Student: The target is the DNA repair protein RecO: MSQSERLQAIVLRRTDYGEADRILHLLTSAGRRNVIAKGVRREKSKLAGGIELFALCDVVVRRGRGELGILTSAQLQQFYRHILDSYERMQFGYEMLKLVNRASEQVDEPAWFSVAQQVLAQLNHVNVEQKLIETWFYLQYAGLLGDELNLRTDVAAHALSPDKTYMYDSTEKGLRPAEQGDLSADALKLLRLIQAKPLANVAQIGGITEVLSACWLVARQHAAV

The starting nanobody is: EVQLVESGGGLVQPGRSLTLSCAASGFTVSNYLMGWYRQAPGKQRELVAAIADGFTYYADSVKGRFTISRDNAKNSIYLQMNSLRPEDTALYYCARHGDAASEDRIVWGQGTQVTVSS

Backbone model:
């Protein structure tokens, strides 16, 4: 009967198509959708202004004959404007969306939309520490690709101990005990909280200055980015 | 080659107006989120205004005074700056923002100086 879907979407890419149309690569609440926005480049288009970078959009997509759907409605729900106020935040926003675009082509999971939306929302809050956002993203990214960081046992399958320090082992993709390792008990506690909680909750964690850089480095190394 | 060339800067008195222009080559401006940034001495670049299809954004400090516009036929963007203040003094850059699905990075012009002084 109906093949129309009402979805929330983040635009990953848009490209001119023909004389008046665009192809849009959308990351939606129900997975990826590639759609044509017919007539969107004409001055009278009802679709113009409803789709933008660093924004959350409400869209209606109808199935086409092939892999390409048809965008029938678009309304801008939220523009994360404060991302554009910081070059560093803007750069991470682009990099995050690039990584998600590639990963979601491999593993088309609705969770990619939730991850991207959470990152954009928190990048839009100027007081939230960017390394904290990045650490959270790298851990979620690895997990969604099937390679969640093991924060319960070390590379030899022994439980992690608060009496030891650890370092990341890139060959074994896990933690190993190290005399004077850069991951303290506090760093491990922070990593567990970051990995387990929604980003908005993580953004409220205080007292992290001394361990955040070590957590960030491990998360980035584990994500292999 | 992708290039952005700004023009229209100068020395003006407070309360006066200027129009900045940015001519783009090597890409189509309507495919990108385009912006104007500025950099005062000793400060980081900050976004002033941005434009895409059906969408404009302005920093709070310039809202109501500045207007960004685009002419797709000339492949150019403009910044109309009204009611200029001394704190608007800066080097103004045109920018093409990147595209998440490609290797495209933010591209900068060389800048045009705006000085607002009595």
């Amino acid at each position: 009967m109906s093949q129309s879907e009402r979805l929330q979407a983040i635009v990953l890419r848009r490209t001119d198509y023909g004389e008046a149309d665009r192809i849009l690569h959308l990351l939606t609440s129900a997975g990826r959708r590639n759609v044509i926005a017919k007539g969107v480049r004409r001055e009278k288009s009802k679709l113009a202004g409803g789709i933008e970078l660093f924004a959350l959009c409400d869209v209606v997509v109808r199935r086409g004959r092939g892999e390409l759907g048809i965008l029938t409605s678009a309304q801008l729900q939220q523009f994360y404007r404060h991302i554009l106020d910081s070059y560093e935040r803007m750069q991470f926003g682009y990099e995050m969306l690039k990584l998600v675009n590639r990963a979601s082509e491999q593993v088309d999971e609705p969770a990619w939309f939730s991850v991207a939306q959470q990152v954009l929302a928190q990048l839009n809050h100027v007081n939230v520490e960017q390394k904290l956002i990045e650490t959270w993203f790298y851990l979620q990214y690895a997990g969604l690709l099937g390679d969640e960081l093991n924060l319960r046992t070390d590379v030899a399958a022994h439980a992690l101990s608060p009496d030891k320090t650890y370092m990341y082992d890139s060959t074994e993709k896990g933690l190993r005990p190290a005399e004077q390792g850069d991951l303290s008990a506090d760093a491990l506690k922070l990593l567990r909280l970051i990995q387990a909680k929604p980003l908005a909750n993580v953004a409220q964690i205080g007292g992290i200055t001394e361990v955040l850089s070590a957590c960030w480095l491990v998360a980035r190394q584990h994500a292999a980015v | 080659e992708v290039q952005l060339v700004e023009s229209g800067g100068g020395l003006v008195q407070p309360g006066r107006s200027l129009t900045l222009s940015c001519a783009a080559s090597g890409f189509t401006v309507s495919n990108y989120l385009m912006g104007w940034y500025r950099q005062a001495p000793g400060k980081q670049r900050e976004l002033v205004a941005a434009i895409a299809d059906g969408f404009t954004y302005y920093a709070d400090s310039v809202k109501g005074r500045f207007t960004i516009s685009r002419d797709n036929a000339k492949n150019s963007i403009y910044l109309q700056m009204n009611s200029l203040r001394p704190e608007d003094t800066a080097l103004y850059y045109c920018a093409r923002h990147g595209d998440a699905a490609s290797e495209d990075r933010i591209v900068w012009g060389q800048g045009t100086q705006v000085t607002v002084s009595s």

Where do they meet?

Tutor: Binder CDR3 lies across RecO's helical residues L84, M90, Y94 and L97 and reaches a strand at L12 and R13. CDR1 and CDR2 cover target R22, E52 and F79. Numbering is sequential along each chain, not an antibody scheme. All structures and outcomes here are computed, with no experiment behind them. Each step is compared with the best design so far, and only improvements carry forward.

Student: What does D99N in CDR3 do?

Tutor: Its predicted effect is neutral. Aspartate only grazes target R14, and asparagine merely brushes L12, R13 and R14, so there seems little to lose or gain.

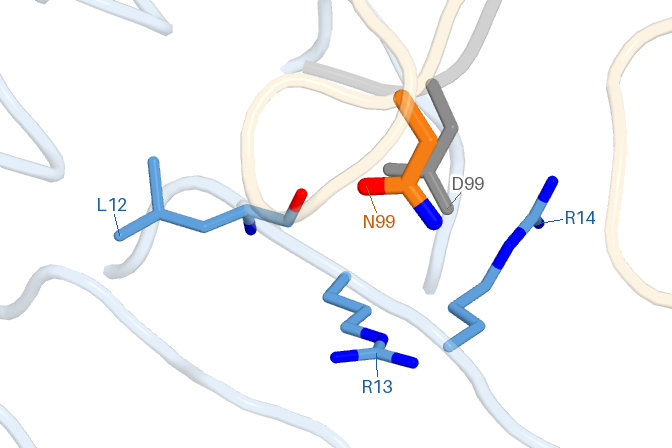
D99N beside target L12, R13 and R14, with the old side chain gray, the new orange and the target blue. Here and below, any dashes link polar atoms that lie close in one sampled model; the text counts only contacts that most of the models share.

Student: And I106V, further along CDR3?

Tutor: The calculation is indifferent. Isoleucine rests against target Y87 and M90, the smaller valine against M90 and Y94. Elsewhere, one hydrogen bond is gained and another lost.

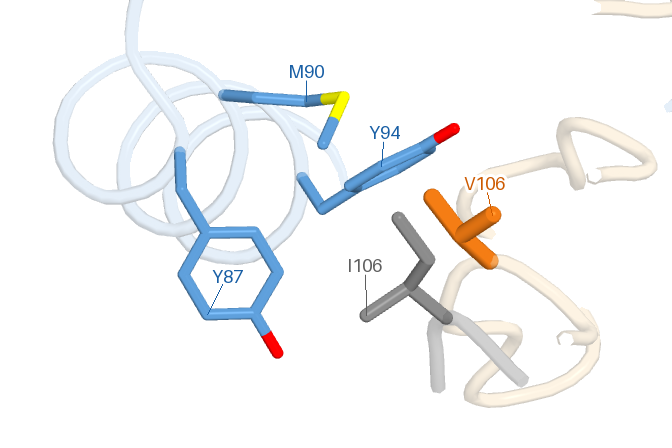
I106V with target Y87, M90 and Y94.

Student: What about R105P in that loop?

Tutor: It is expected to hurt. Arginine forms a salt bridge with target E95, despite the like charge of nearby K98. Proline removes that pairing and restricts the backbone, but the variant cannot be placed reliably, so the cause is uncertain.

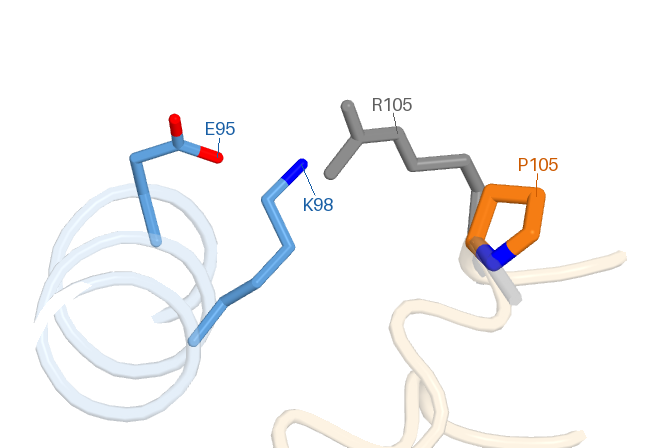
R105P laid onto the earlier pose, near target E95 and K98.

Student: And proline nearby, A101P?

Tutor: That is disfavored by the calculation. Alanine's backbone hydrogen-bonds to that of target L12. Proline has no amide hydrogen and could disrupt this pairing, though there is no dependable pose to confirm it.

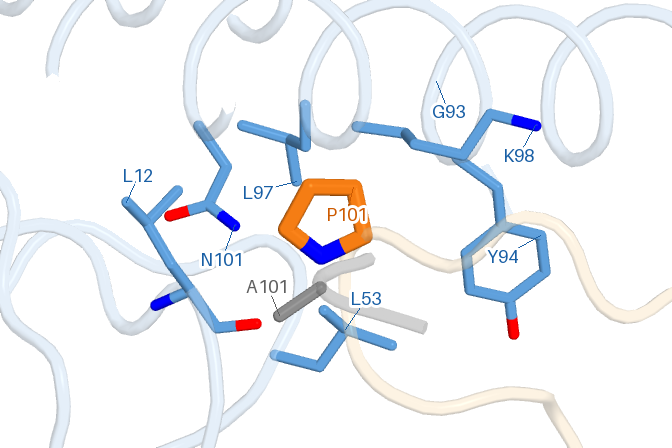
A101P laid onto the earlier pose, near target L12, Y94 and L97.

Student: How does L33K in CDR1 fare?

Tutor: It is a far poorer predicted binder. Leucine lies against target E52. Lysine might seem a natural partner for that acid, but its placement is unresolved. Losing a branched hydrophobic side chain may be the cost.

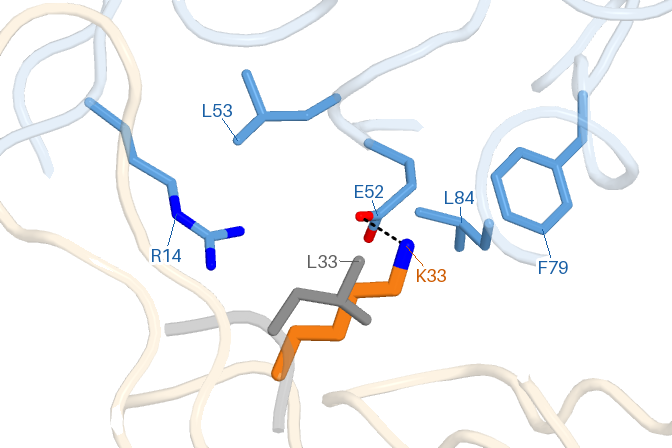
L33K with target E52, F79 and L84.

Student: What happens with A100P in CDR3?

Tutor: It is computed to be favorable and is kept. Alanine contacts target L97, whereas proline nestles among L12, L53, Y94 and L97. Binder D99 now engages target R13 and R14, although binder S30 loses its hydrogen bond to target R22. The ring probably fills a hydrophobic hollow and steadies the loop.

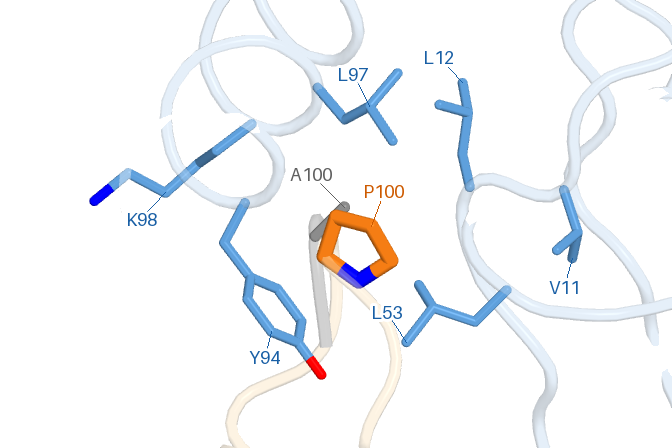
A100P among target L12, L53, Y94 and L97.

Student: With P100 in place, what of S102Y in the same loop?

Tutor: The predicted effect is negative. Serine skims target R13, while tyrosine leans on it and hydrogen-bonds to it. However, binder D99 loses contact with R13, and binder L33 shifts from target E52 and F79 to L84. With gains at target R22 too, the contacts don't clearly explain the result.

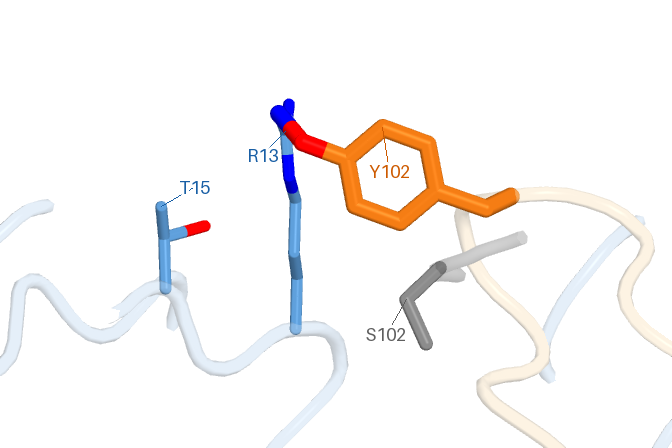
S102Y beside target R13 and T15.

Student: Back at position 99, how about D99I?

Tutor: It is computed to be unfavorable. Aspartate now makes a salt bridge with target R14 and a hydrogen bond to its backbone. Isoleucine's side chain can make neither and just rests on R13. The neutral D99N result came before these bonds formed.

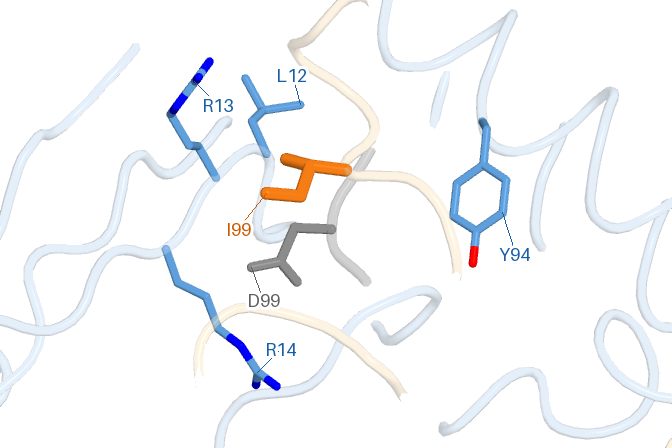
D99I with target L12, R13 and R14.

Student: And S102V?

Tutor: The prediction hardly moves, so serine stays. Valine sits more firmly against target R13, and binder E103 and R105 gain polar bonds to target K98 and Y94, respectively. Extra contacts need not improve a design.

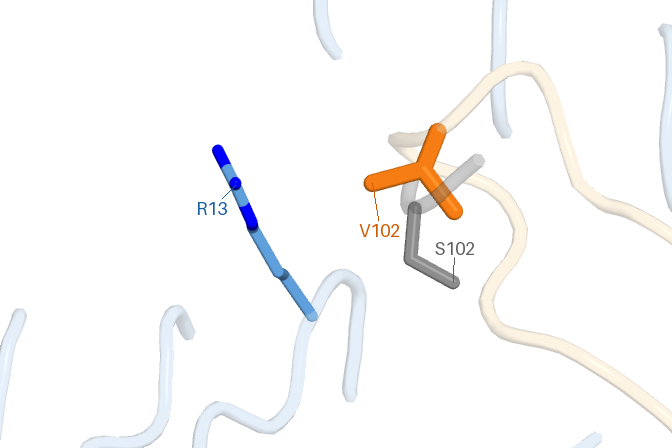
S102V beside target R13.

Student: What does H97V do, early in CDR3?

Tutor: It is strongly disfavored by the calculation. Histidine reaches target L53, while valine only grazes L84, M90 and Y94. Binder L33 and D99 lose contacts too. Valine is probably too short to fill this space.

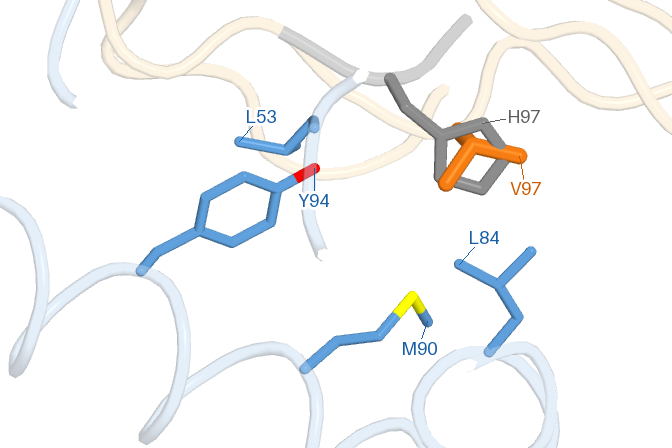
H97V among target L53, L84, M90 and Y94.

Student: And Y32W in CDR1?

Tutor: That swap is expected to hurt. Tyrosine has no lasting target contact, and tryptophan scarcely reaches R14. Binder E103 gains a salt bridge to target K98, but binder D99 loses its own to target R14, and binder P100 leaves target Y94. The larger ring may disturb CDR3.

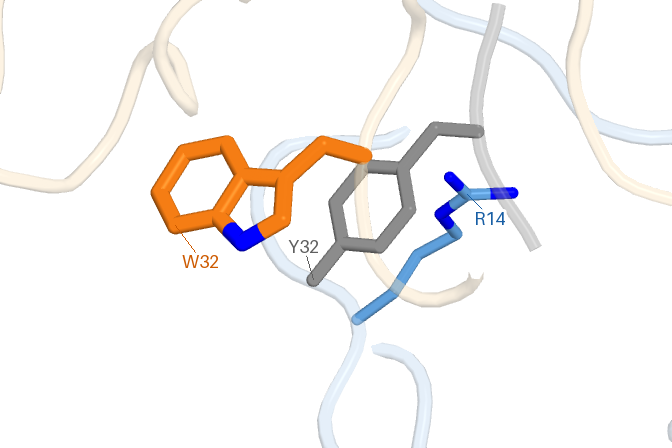
Y32W near target R14.

Student: What about its neighbor, with L33T?

Tutor: The predicted effect is strongly negative. Leucine contacts target E52 and F79, while the threonine variant has no trustworthy pose. Together with lysine, this suggests the position needs hydrophobic bulk.

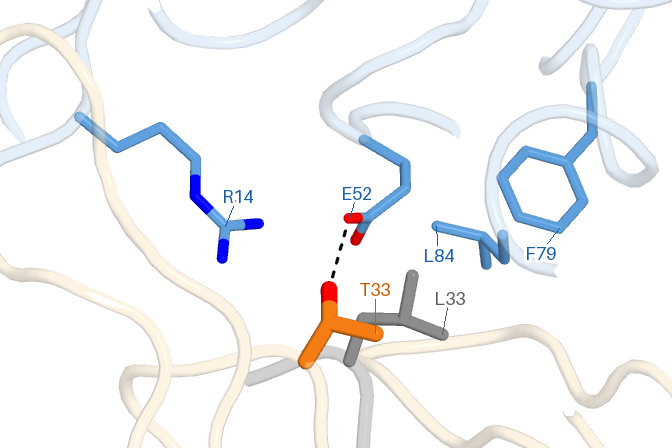
L33T with target E52, F79 and L84.

Student: How does H97F fare?

Tutor: It gives a better predicted binder and joins P100 in the best design so far. Phenylalanine keeps histidine's contact with target L53 and adds L84 and M90. Binder L33 moves from target E52 to L84, and binder R105 gains a backbone hydrogen bond to target Y94. A large nonpolar ring seems to suit this patch better than polar histidine or short valine.

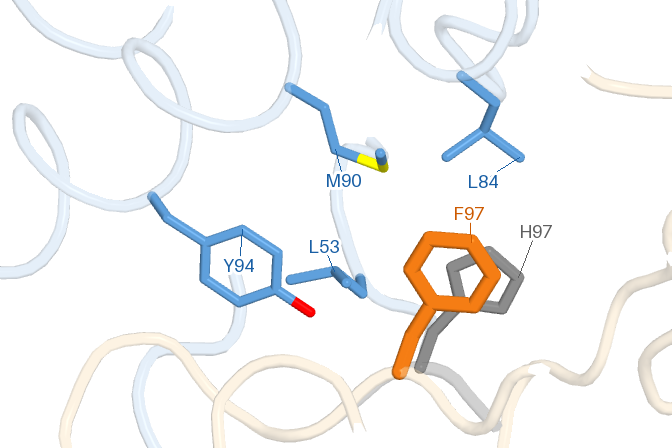
H97F among target L53, L84, M90 and Y94.

Student: And the same ring in A101F?

Tutor: That is computed to be highly unfavorable. Alanine's backbone hydrogen-bonds to target L12 and R13. Phenylalanine touches target R13, K98 and N101 but loses those bonds, and binder D99 loses its salt bridge. Its bulk probably pushes the loop off the strand.

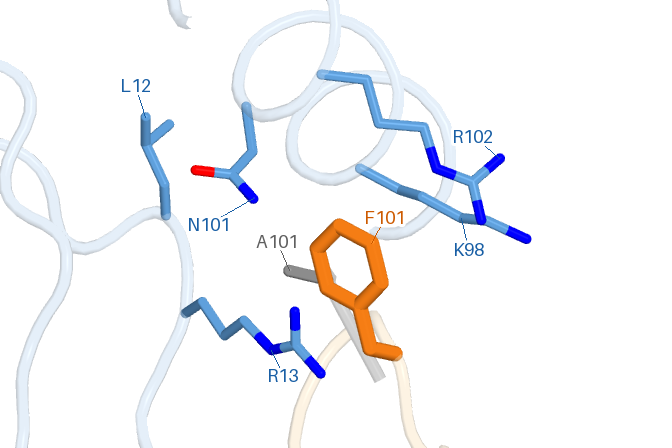
A101F with target L12, R13, K98 and N101.

Student: What does R105P do on this newer design?

Tutor: Again the calculation disfavors it. Proline keeps contact with target Y94 but gives up arginine's backbone hydrogen bond to it and the salt bridge with E95. Those losses apparently outweigh any relief from repulsion by target K98.

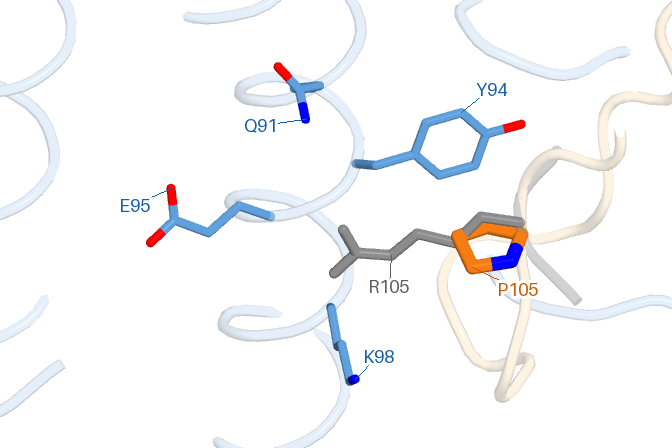
R105P with target Y94, E95 and K98.

Student: Turning to CDR2, what about D53T?

Tutor: It is expected to help and carries forward. Aspartate began with a salt bridge to target R22 but by now only rests against A48. Threonine contacts both A48 and G49, and binder framework Q44 gains a hydrogen bond to target E88. A small neutral residue may fit better than an unpaired charge.

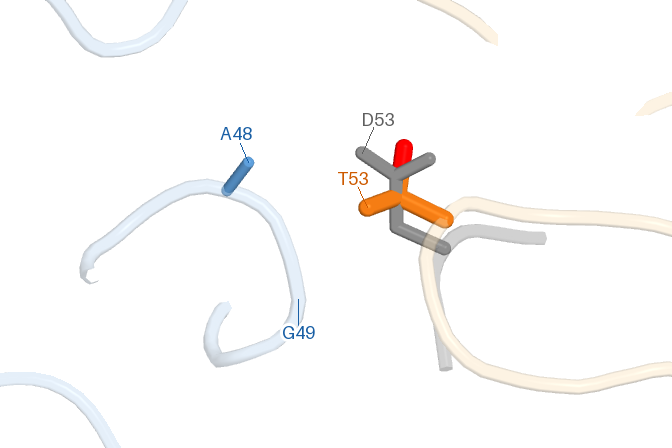
D53T beside target A48 and G49.

Student: And Y57E, also in CDR2?

Tutor: It is computed to make little difference, so tyrosine stays. Tyrosine lies against target R81 and D85 and hydrogen-bonds to H82 and D85. Glutamate instead contacts F79 and forms a salt bridge with R81, which also gains a hydrogen bond from binder Y58's backbone. The trade appears even.

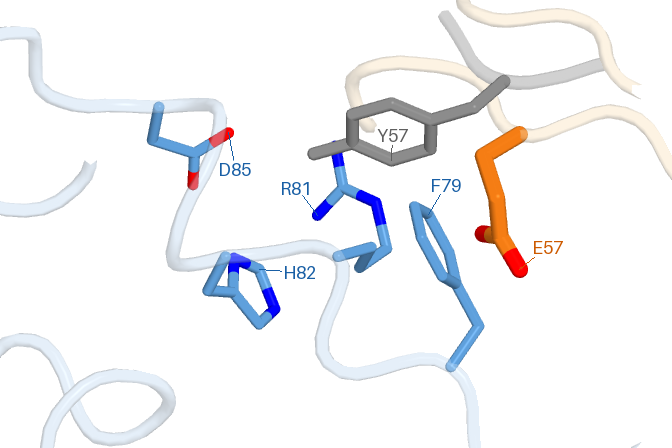
Y57E with target F79, R81, H82 and D85.

Student: Which design is best overall?

Tutor: The one carrying D53T, H97F and A100P is a far better predicted binder than the start, with a confidently modelled interface: EVQLVESGGGLVQPGRSLTLSCAASGFTVSNYLMGWYRQAPGKQRELVAAIATGFTYYADSVKGRFTISRDNAKNSIYLQMNSLRPEDTALYYCARFGDPASEDRIVWGQGTQVTVSS

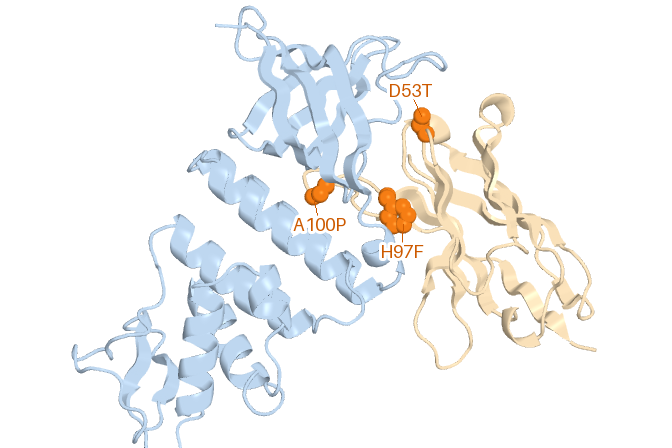
The final complex, with RecO pale blue, the nanobody pale orange and the side chains from D53T, H97F and A100P as orange spheres.

Student: So what does RecO want from a binder?

Tutor: The predictions favor nonpolar rings on its hydrophobic patch: binder F97 against target L53, L84 and M90, and binder P100 against target L12, L53, Y94 and L97. At the target's strand, they favor a small binder A101 whose backbone pairs with L12, and an acidic binder D99 facing R14. Elsewhere on the binder, they prefer hydrophobic leucine at 33, neutral threonine at 53 and arginine over proline at 105, while 57 and 106 tolerate the alternatives tried. They argue against polar or charged residues at 33, a short side chain at 97, a hydrophobic one at 99, proline or bulk at 101, tryptophan at 32 and tyrosine at 102.